# Nanobody design against a nuclear transport factor 2 family protein

The target is a nuclear transport factor 2 family protein from Actinomycetota.

Target sequence: MIEPTRPVPGWSAAAGRTGLAPPRAIARPDPLLDRLLIAESIARYGWAYDERRLDTMLEGFTEDALWEGSIMGVESIGPFRGRAALREFFGGIARRQTPQRRHAFTNIVVDELGPDTATAHAYILLWSSQDARTTPVTAGPYRFVFVRQDGRWLISELHAGFDAPLDWDRLGD

Starting nanobody, numbered sequentially: QVQLQESGGGLVQPGGSLRLSCAASGSIFAFFALGWYRQPPGKQREWVATIFNELFDSYADSVKGRFAISRDNAKNTVYLQMNDLKPEDTAVYYCNARYFFDSSWGQGTQVTVSS

Predicted structure:
């Protein structure tokens, strides 16, 4: 079988050049609580997804939020805009998947943080467990855009990247 | 493991249409993504289209507006409607069924667009 094209750096929409700001010098009060709450919002997305708590997951997004993804920098997923579209997409996944998934977010950088908006980047390490075995599914970069609404940091955009697992063309069962 | 078999390829004139079918040996309901790839003569296999959950589809830029992917879970079949075909669409077309980064591939069907 012909190998699929490999992911191209910078592939997911605006996340491609992570554009990570230089490390910050502490020259003013740092909004440390907001950084922690943003990181928690990222984690709560993964928890709700993995526990199949769709309503809880969607409450972490704005009403008009954008979700889009790319597989290996080539194949597009979405874009999906609005909670109704997200509900249909993620609901379809939840109805179809029998393995237990674990979205582990690491390497989190909050690299644009204003009073009512923020940008954060993270790695996704996605694991799947079934039949007493846990195996990796994929890894990749995620970029989040947040807005503050009603005292909470809600996801207004999520740009999900999947480097694709090493080619696990099923070699057999 | 699902076996996939493509059909519907053939010779067609530029501007013509073809519908490719991909029959599966079992239920396709569990597959998160079903798609089509193609391999033009002398080139690497390239992505064409993917359908997620019957409700969402995505297309390579080169085929947007001309191709449409669909699935029929009751018949365990994936379709690719190809309209306004161009010589550059000449390729072996492969069906792909994917359970979130796991995949099964068909054997391919030849599409030739020529005068």
């Amino acid at each position: 079988m012909i190998e699929p094209t490999r992911p191209v750096p910078g592939w997911s929409a605006a996340a491609g050049r992570t554009g990570l700001a230089p490390p910050r010098a502490i020259a003013r009060p740092d909004p440390l609580l907001d950084r922690l709450l943003i990181a928690e919002s990222i984690a709560r997305y993964g928890w709700a997804y993995d526990e199949r708590r769709l309503d809880t997951m969607l409450e972490g997004f704005t009403e008009d939020a954008l979700w889009e993804g790319s597989i290996m920098g080539v194949e597009s997923i979405g874009p999906f805009r609005g909670r109704a579209a997200l509900r249909e997409f993620f609901g379809g996944i939840a109805r179809r998947q029998t393995p237990q998934r674990r979205h582990a977010f690491t390497n989190i950088v909050v690299d644009e943080l204003g009073p009512d908006t923020a940008t954060a980047h993270a790695y996704i390490l996605l694991w799947s467990s079934q039949d007493a075995r846990t195996t990796p599914v994929t890894a990749g970069p995620y970029r989040f855009v947040f807005v503050r609404q009603d005292g909470r940091w809600l996801i207004s955009e999520l740009h999900a990247g999947f480097d694709a697992p090493l080619d696990w063309d099923r070699l057999g069962d | 493991q699902v076996q996939l078999q493509e059909s519907g390829g053939g010779l067609v004139q530029p501007g013509g249409s073809l519908r490719l079918s991909c029959a599966a040996s079992g239920s396709i309901f569990a597959f998160f993504a079903l798609g089509w790839y193609r391999q033009p003569p002398g080139k690497q296999r390239e992505w064409v289209a993917t359908i997620f959950n019957e409700l969402f589809d995505s297309y390579a830029d080169s085929v947007k507006g001309r191709f449409a992917i669909s699935r029929d879970n009751a018949k365990n079949t994936v379709y690719l409607q190809m309209n306004d075909l161009k010589p550059e669409d000449t390729a072996v077309y492969y069906c792909n069924a994917r359970y979130f980064f796991d995949s099964s591939w068909g054997q391919g069907t030849q599409v030739t667009v020529s005068s």

All structures and binding changes below are computed predictions, not experimental observations.

## 1. F32V + L55H

The starting design is the first template. Its Phe32, in CDR1, lies against target Phe89 and Ile93, while Leu55, in CDR2, meets target Glu88. When F32V + L55H is introduced, predicted binding improves, and this mutant becomes the template.

The pose shifts: Val32 keeps only the Ile93 contact, and His55 hydrogen-bonds to Glu88. A polar neighbor may suit that carboxylate better than leucine, though neither edit is tested alone.

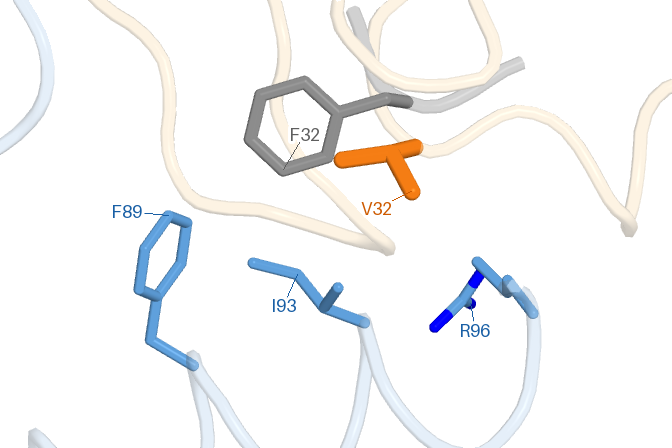
F32V beside target Phe89, Ile93 and Arg96, with the old side chain gray, the new one orange and target residues blue. The close-ups each come from a single predicted structure, whose polar contacts are dashed; the text follows the consensus of the predictions, so the two can differ.

## 2. R98K + Y99S

In CDR3, Arg98 forms a salt bridge with target Glu75, and Tyr99 grazes target Arg101. Here R98K + Y99S sharply lowers predicted binding.

No reliable pose emerges. Lysine keeps the charge but has less reach, and serine removes a ring that might support the loop. Either could contribute.

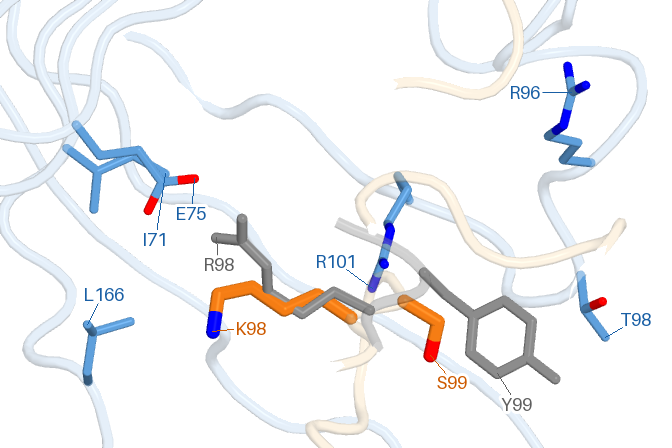
R98K + Y99S laid onto the template's pose, near target Glu75, Thr98 and Arg101.

## 3. F56L

Phe56, in CDR2, rests against target Phe80, Glu88 and Phe89. The F56L mutant is predicted to underperform the template.

Leu56 reaches the same residues, perhaps filling this aromatic patch less well in this pose. Contacts also change elsewhere, with binder Glu54 no longer nestling against target Arg96.

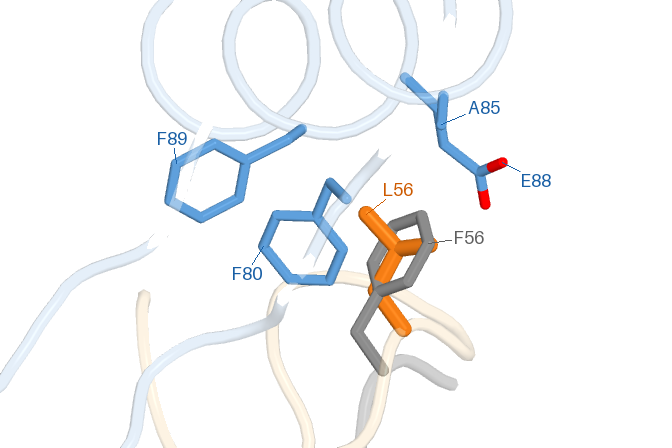
F56L among target Phe80, Ala85, Glu88 and Phe89.

## 4. N53Y + S58G + F101D

Binder Asn53 hydrogen-bonds to the target's Phe89 backbone and touches Gly92 and Arg96. Binder Ser58 bonds to the target's Ser76 backbone, and Phe101 brushes target Val137. Should the binder carry N53Y + S58G + F101D, its affinity is expected to fall steeply.

The model cannot place this mutant with confidence. Tyrosine may crowd the target helix, glycine has no hydroxyl to bond with, and aspartate puts charge where a ring was.

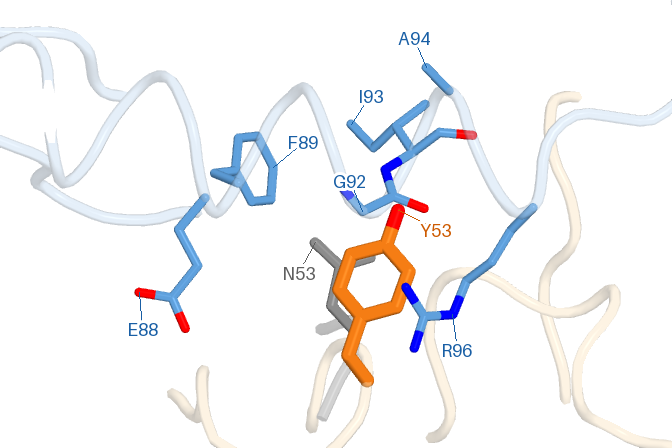
N53Y laid onto the template's pose, near target Phe89, Gly92 and Arg96.

## 5. D102G

Asp102, in CDR3, has no persistent contact with the target. With D102G introduced, predicted binding is greatly weakened.

The pose becomes uncertain, which the contacts do not explain. Glycine might loosen CDR3 in this template.

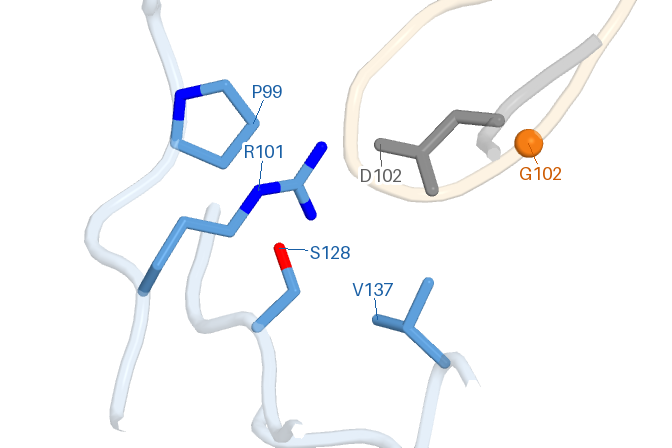
D102G laid onto the template's pose, near target Pro99, Arg101, Ser128 and Val137.

## 6. S58Y + F100N

Binder Ser58 sits against target Ser76 and bonds to its backbone, while Phe100, in CDR3, skims target Arg101. Here S58Y + F100N brings a large drop in computed binding.

No dependable complex is found. Tyrosine may be too bulky beside the target strand, or asparagine may remove useful hydrophobic surface.

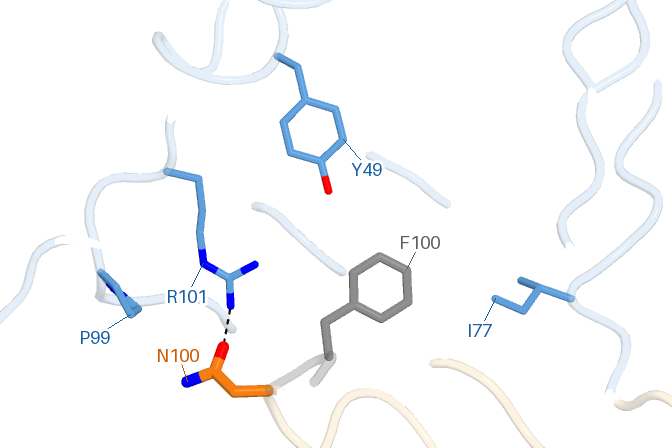
F100N with target Tyr49, Ile77, Pro99 and Arg101.

## 7. F29D + R98K

Phe29, in CDR1, leans on target Arg96 and hydrogen-bonds to it through its own backbone. Binder Arg98 pairs with target Glu75. Against the template, F29D + R98K is predicted to bind less well.

In a shifted pose, Asp29 keeps the backbone bond and adds a salt bridge to Arg96. Lys98 leaves Glu75 and lies against target Asp167. The new ion pair apparently fails to offset the other changes.

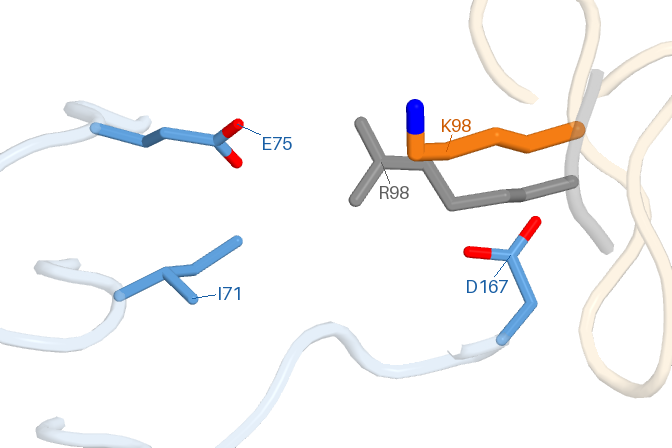
R98K with target Ile71, Glu75 and Asp167.

## 8. F29R + S103Q + S104G

Binder Phe29 contacts target Arg96, whereas Ser103 and Ser104, in CDR3, have no regular partner. If the binder carries F29R + S103Q + S104G, its modelled affinity falls.

Arg29 retains only the backbone bond, Gln103 lightly touches target Pro165, Leu166 and Asp167, and Gly104 stays clear. Positive charge beside Arg96 is a plausible cost, though it is not isolated.

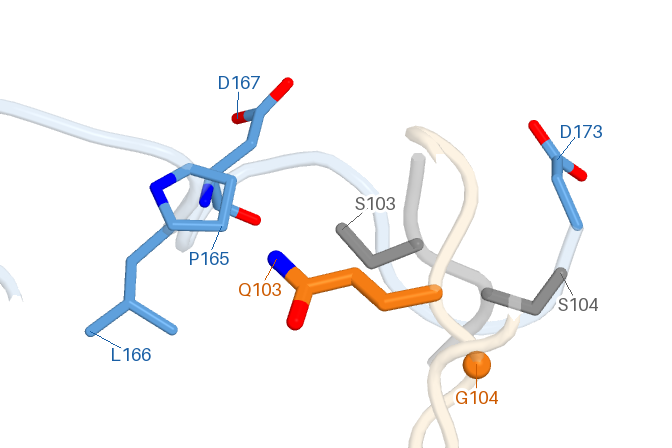
S103Q + S104G near target Pro165, Leu166 and Asp167.

## 9. F31E + E54Y + F100L

Binder Phe31 grazes target Arg96, Glu54 forms a salt bridge with that arginine, and Phe100 brushes target Arg101. When F31E + E54Y + F100L enters the template, predicted binding weakens severely.

There is no trustworthy pose to inspect. Tyr54 cannot keep the salt bridge, and removing the rings at 31 and 100 may also unsettle the loops.

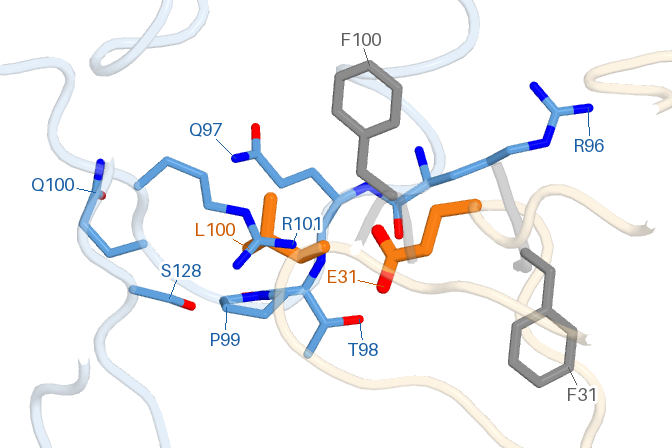
F100L and F31E laid onto the template's pose, near target Arg96, Pro99 and Arg101.

## 10. F29D + F56L + R98K

Binder Phe29 contacts target Arg96, Phe56 covers target Phe80, Glu88 and Phe89, and Arg98 pairs with target Glu75. Here F29D + F56L + R98K raises predicted binding, and the edits are carried forward.

The pose moves. Asp29 forms a salt bridge with Arg96, Leu56 adds target Ala85 to its contacts, and Lys98 lightly meets target Asp167 and Trp168. Binder Phe31 gains a backbone bond to Arg96, and Asn53 bonds to the Glu88 backbone.

These same edits lose ground separately in mutants 3 and 7. The smaller leucine may let the binder settle into a position that suits the new charged residues.

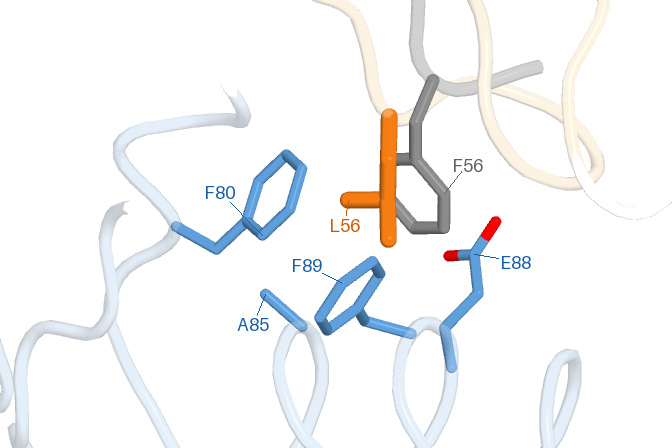
F56L with target Phe80, Ala85, Glu88 and Phe89.

## 11. F52N + L56R + D102S

Binder Phe52 lies against target Ile77, Phe80 and Phe89, with Leu56 sharing both phenylalanines. Binder Asp102 skims target Asp167 and Trp168. The F52N + L56R + D102S mutant is predicted to fall far short of the template.

Its placement is unresolved. Putting an amide and a charge onto the hydrophobic patch is the likeliest cause.

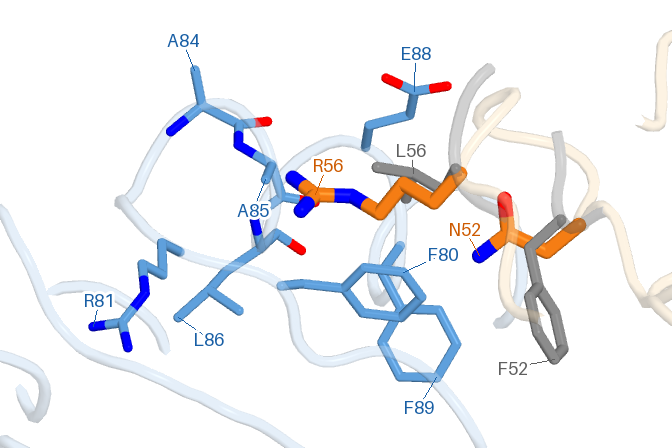
F52N + L56R laid onto the template's pose, near target Phe80, Ala85, Glu88 and Phe89.

## 12. D102G

Binder Asp102 now has glancing contact with target Asp167 and Trp168. Should this template carry D102G, its affinity is expected to hold about steady. The edit is not kept.

Gly102 grazes target Trp168 and Asp169, while binder Phe101 loses target Pro99, Ser128 and Gln130. The contrast with mutant 5 suggests that this template depends less on Asp102.

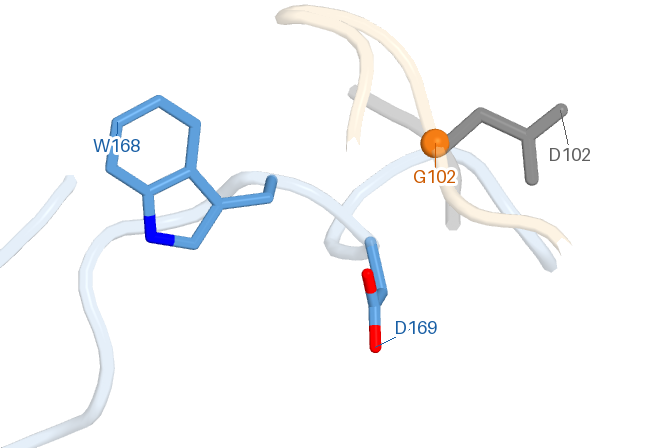
D102G near target Trp168 and Asp169.

## 13. A30Y + L56W + K98N

Binder Ala30 brushes target Arg96, Leu56 occupies the patch around target Phe80 and Phe89, and Lys98 just reaches target Asp167 and Trp168. With A30Y + L56W + K98N in place, computed binding is much weaker.

No pose is well supported. The larger rings may not fit, and asparagine removes a positive charge near acidic target residues.

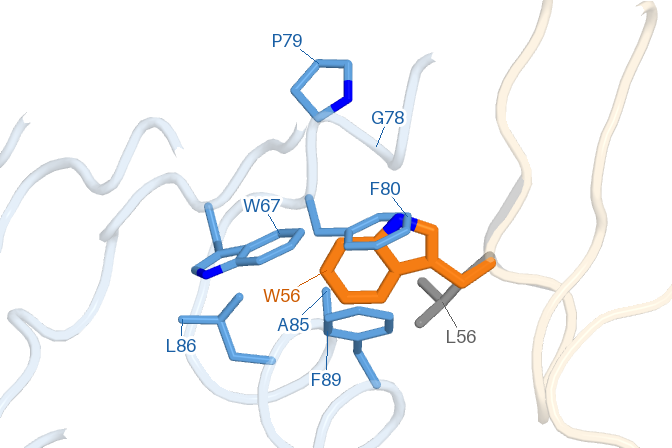
L56W laid onto the template's pose, near target Phe80, Ala85 and Phe89.

## 14. L56M + F100L

Binder Leu56 contacts target Phe80, Ala85, Glu88 and Phe89. Binder Phe100 now nestles among target Arg96, Gln97, Pro99 and Trp168. Here L56M + F100L lowers predicted binding.

Met56 keeps leucine's partners, but Leu100 only skims target Gln97, Val137 and Trp168. The lost ring seems the likelier cause, although CDR2 hydrogen bonds also change.

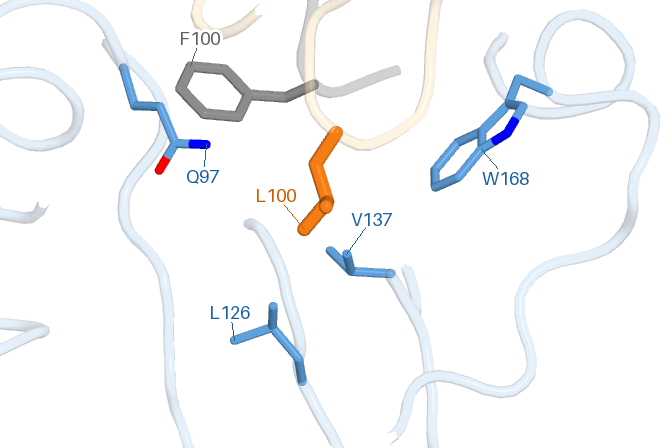
F100L with the template laid onto the new pose, near target Gln97, Val137 and Trp168.

## 15. A33G

Ala33, in CDR1, makes no lasting target contact. The A33G mutant is predicted to outperform the template and replaces it.

Gly33 stays clear of the target too, but binder Lys98 gains a salt bridge with target Glu75. Removing the methyl group may give the loops room or flexibility to form it.

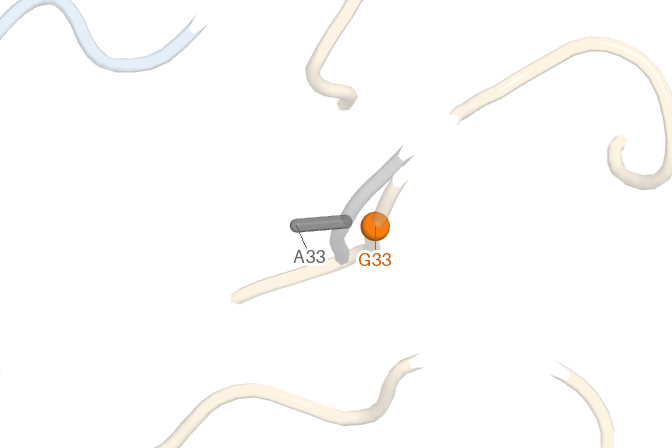
A33G, with no target residue close enough to draw.

## 16. A30S + N53G + D102G

Binder Ala30 grazes target Arg96, and Asp102 grazes target Asp167 and Arg170. Binder Asn53 rests on target Glu88 and hydrogen-bonds to its backbone and to Arg96. Should the binder carry A30S + N53G + D102G, its predicted affinity drops.

Ser30 and Gly102 remain peripheral, while Gly53 keeps only a faint Glu88 contact. Binder Phe101 also loses its backbone bond to Asp167. The missing hydrogen bonds probably contribute.

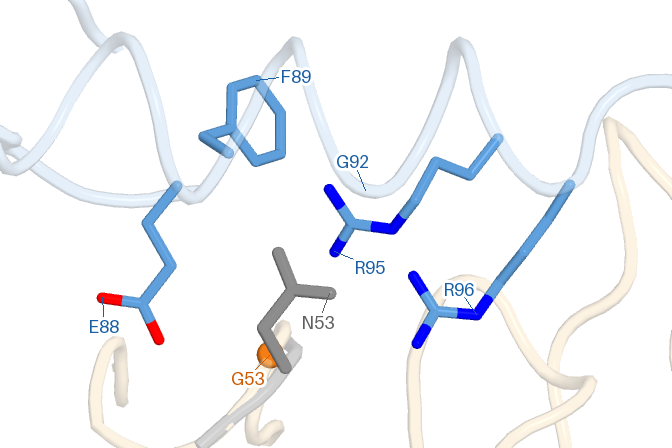
N53G near target Glu88, Gly92 and Arg96.

## 17. F31Q + H55F + F100Y

Binder Phe31 bonds through its backbone to target Arg96, and His55 brushes target Glu88. Binder Phe100 contacts target Arg96, Gln97, Pro99, Arg101, Asp167 and Trp168. When F31Q + H55F + F100Y is introduced, predicted binding is heavily weakened.

Gln31 keeps the backbone bond, Phe55 has no stable partner, and Tyr100 loses Arg96, Asp167 and Trp168. Binder Asp29 also loses its salt bridge. The added hydroxyl may fit poorly, but the blame cannot be assigned to one edit.

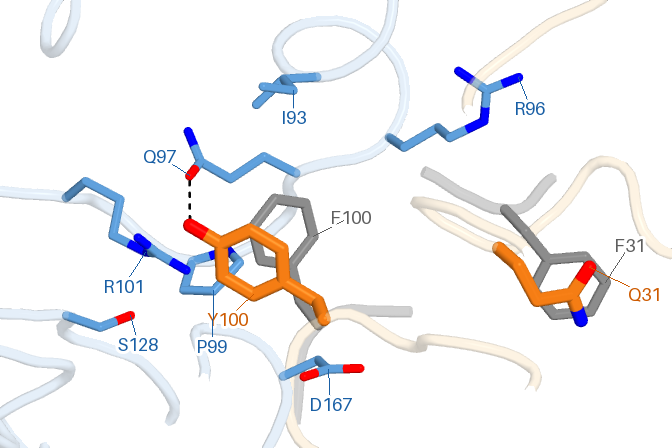
F100Y and F31Q near target Arg96, Gln97, Pro99 and Arg101.

## 18. N53G

Binder Asn53 links the target's Glu88 backbone to Arg96 through hydrogen bonds. Here N53G on its own reduces predicted binding.

Gly53 makes neither bond, and binder Val32 and Phe100 both lose target Trp168. The amide appears to steady the wider interface, and its removal could explain the decline in mutant 16.

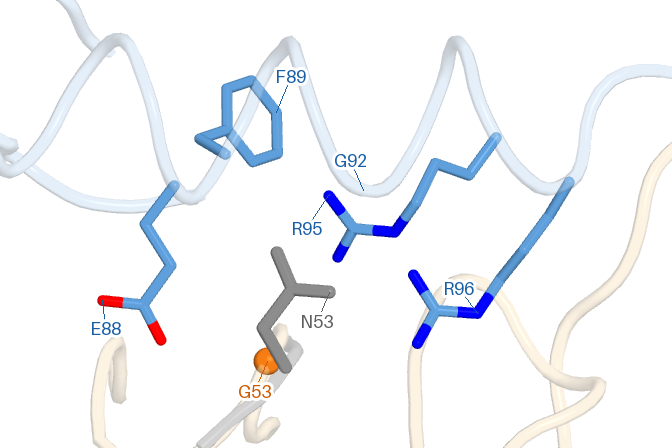
N53G with target Glu88, Phe89, Gly92 and Arg96.

## What the predictions favor

The best design is mutant 15, carrying F29D + F32V + A33G + L55H + F56L + R98K. It has a confidently modelled interface and is predicted to bind far better than the start.

Final sequence: QVQLQESGGGLVQPGGSLRLSCAASGSIDAFVGLGWYRQPPGKQREWVATIFNEHLDSYADSVKGRFAISRDNAKNTVYLQMNDLKPEDTAVYYCNAKYFFDSSWGQGTQVTVSS

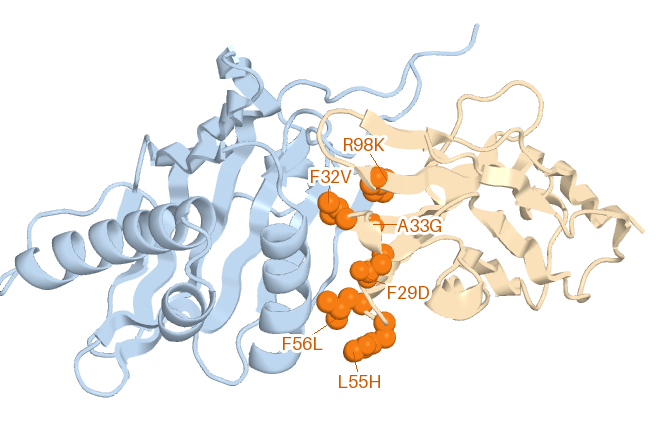
The final complex, with the target pale blue, the binder pale orange and side chains changed from the start as orange spheres.

Around target Arg96, the predictions favor an acid at binder position 29, backbone hydrogen bonds from 29 and 31, and Asn53 bridging to the target's Glu88 backbone. Target Ile77, Phe80 and Phe89 call for hydrophobic cover from binder Phe52 and Leu56, with leucine preferred only alongside Asp29 and Lys98.

Target Glu75 and Asp169 are met by positive Lys98 and the framework's Tyr37, apparently helped by glycine at 33. Binder Phe100 and Phe101 cover the region around target Pro99 and Asp167, where phenylalanine appears best kept, although its replacements all come with other edits.

The predictions argue against removing the Asn53 amide and, less directly, against positive charge at 29, polar residues at 52, or charged or oversized ones at 56. They also favor retesting edits after the pose shifts, since an edit that hurts in one template can be neutral or useful in another.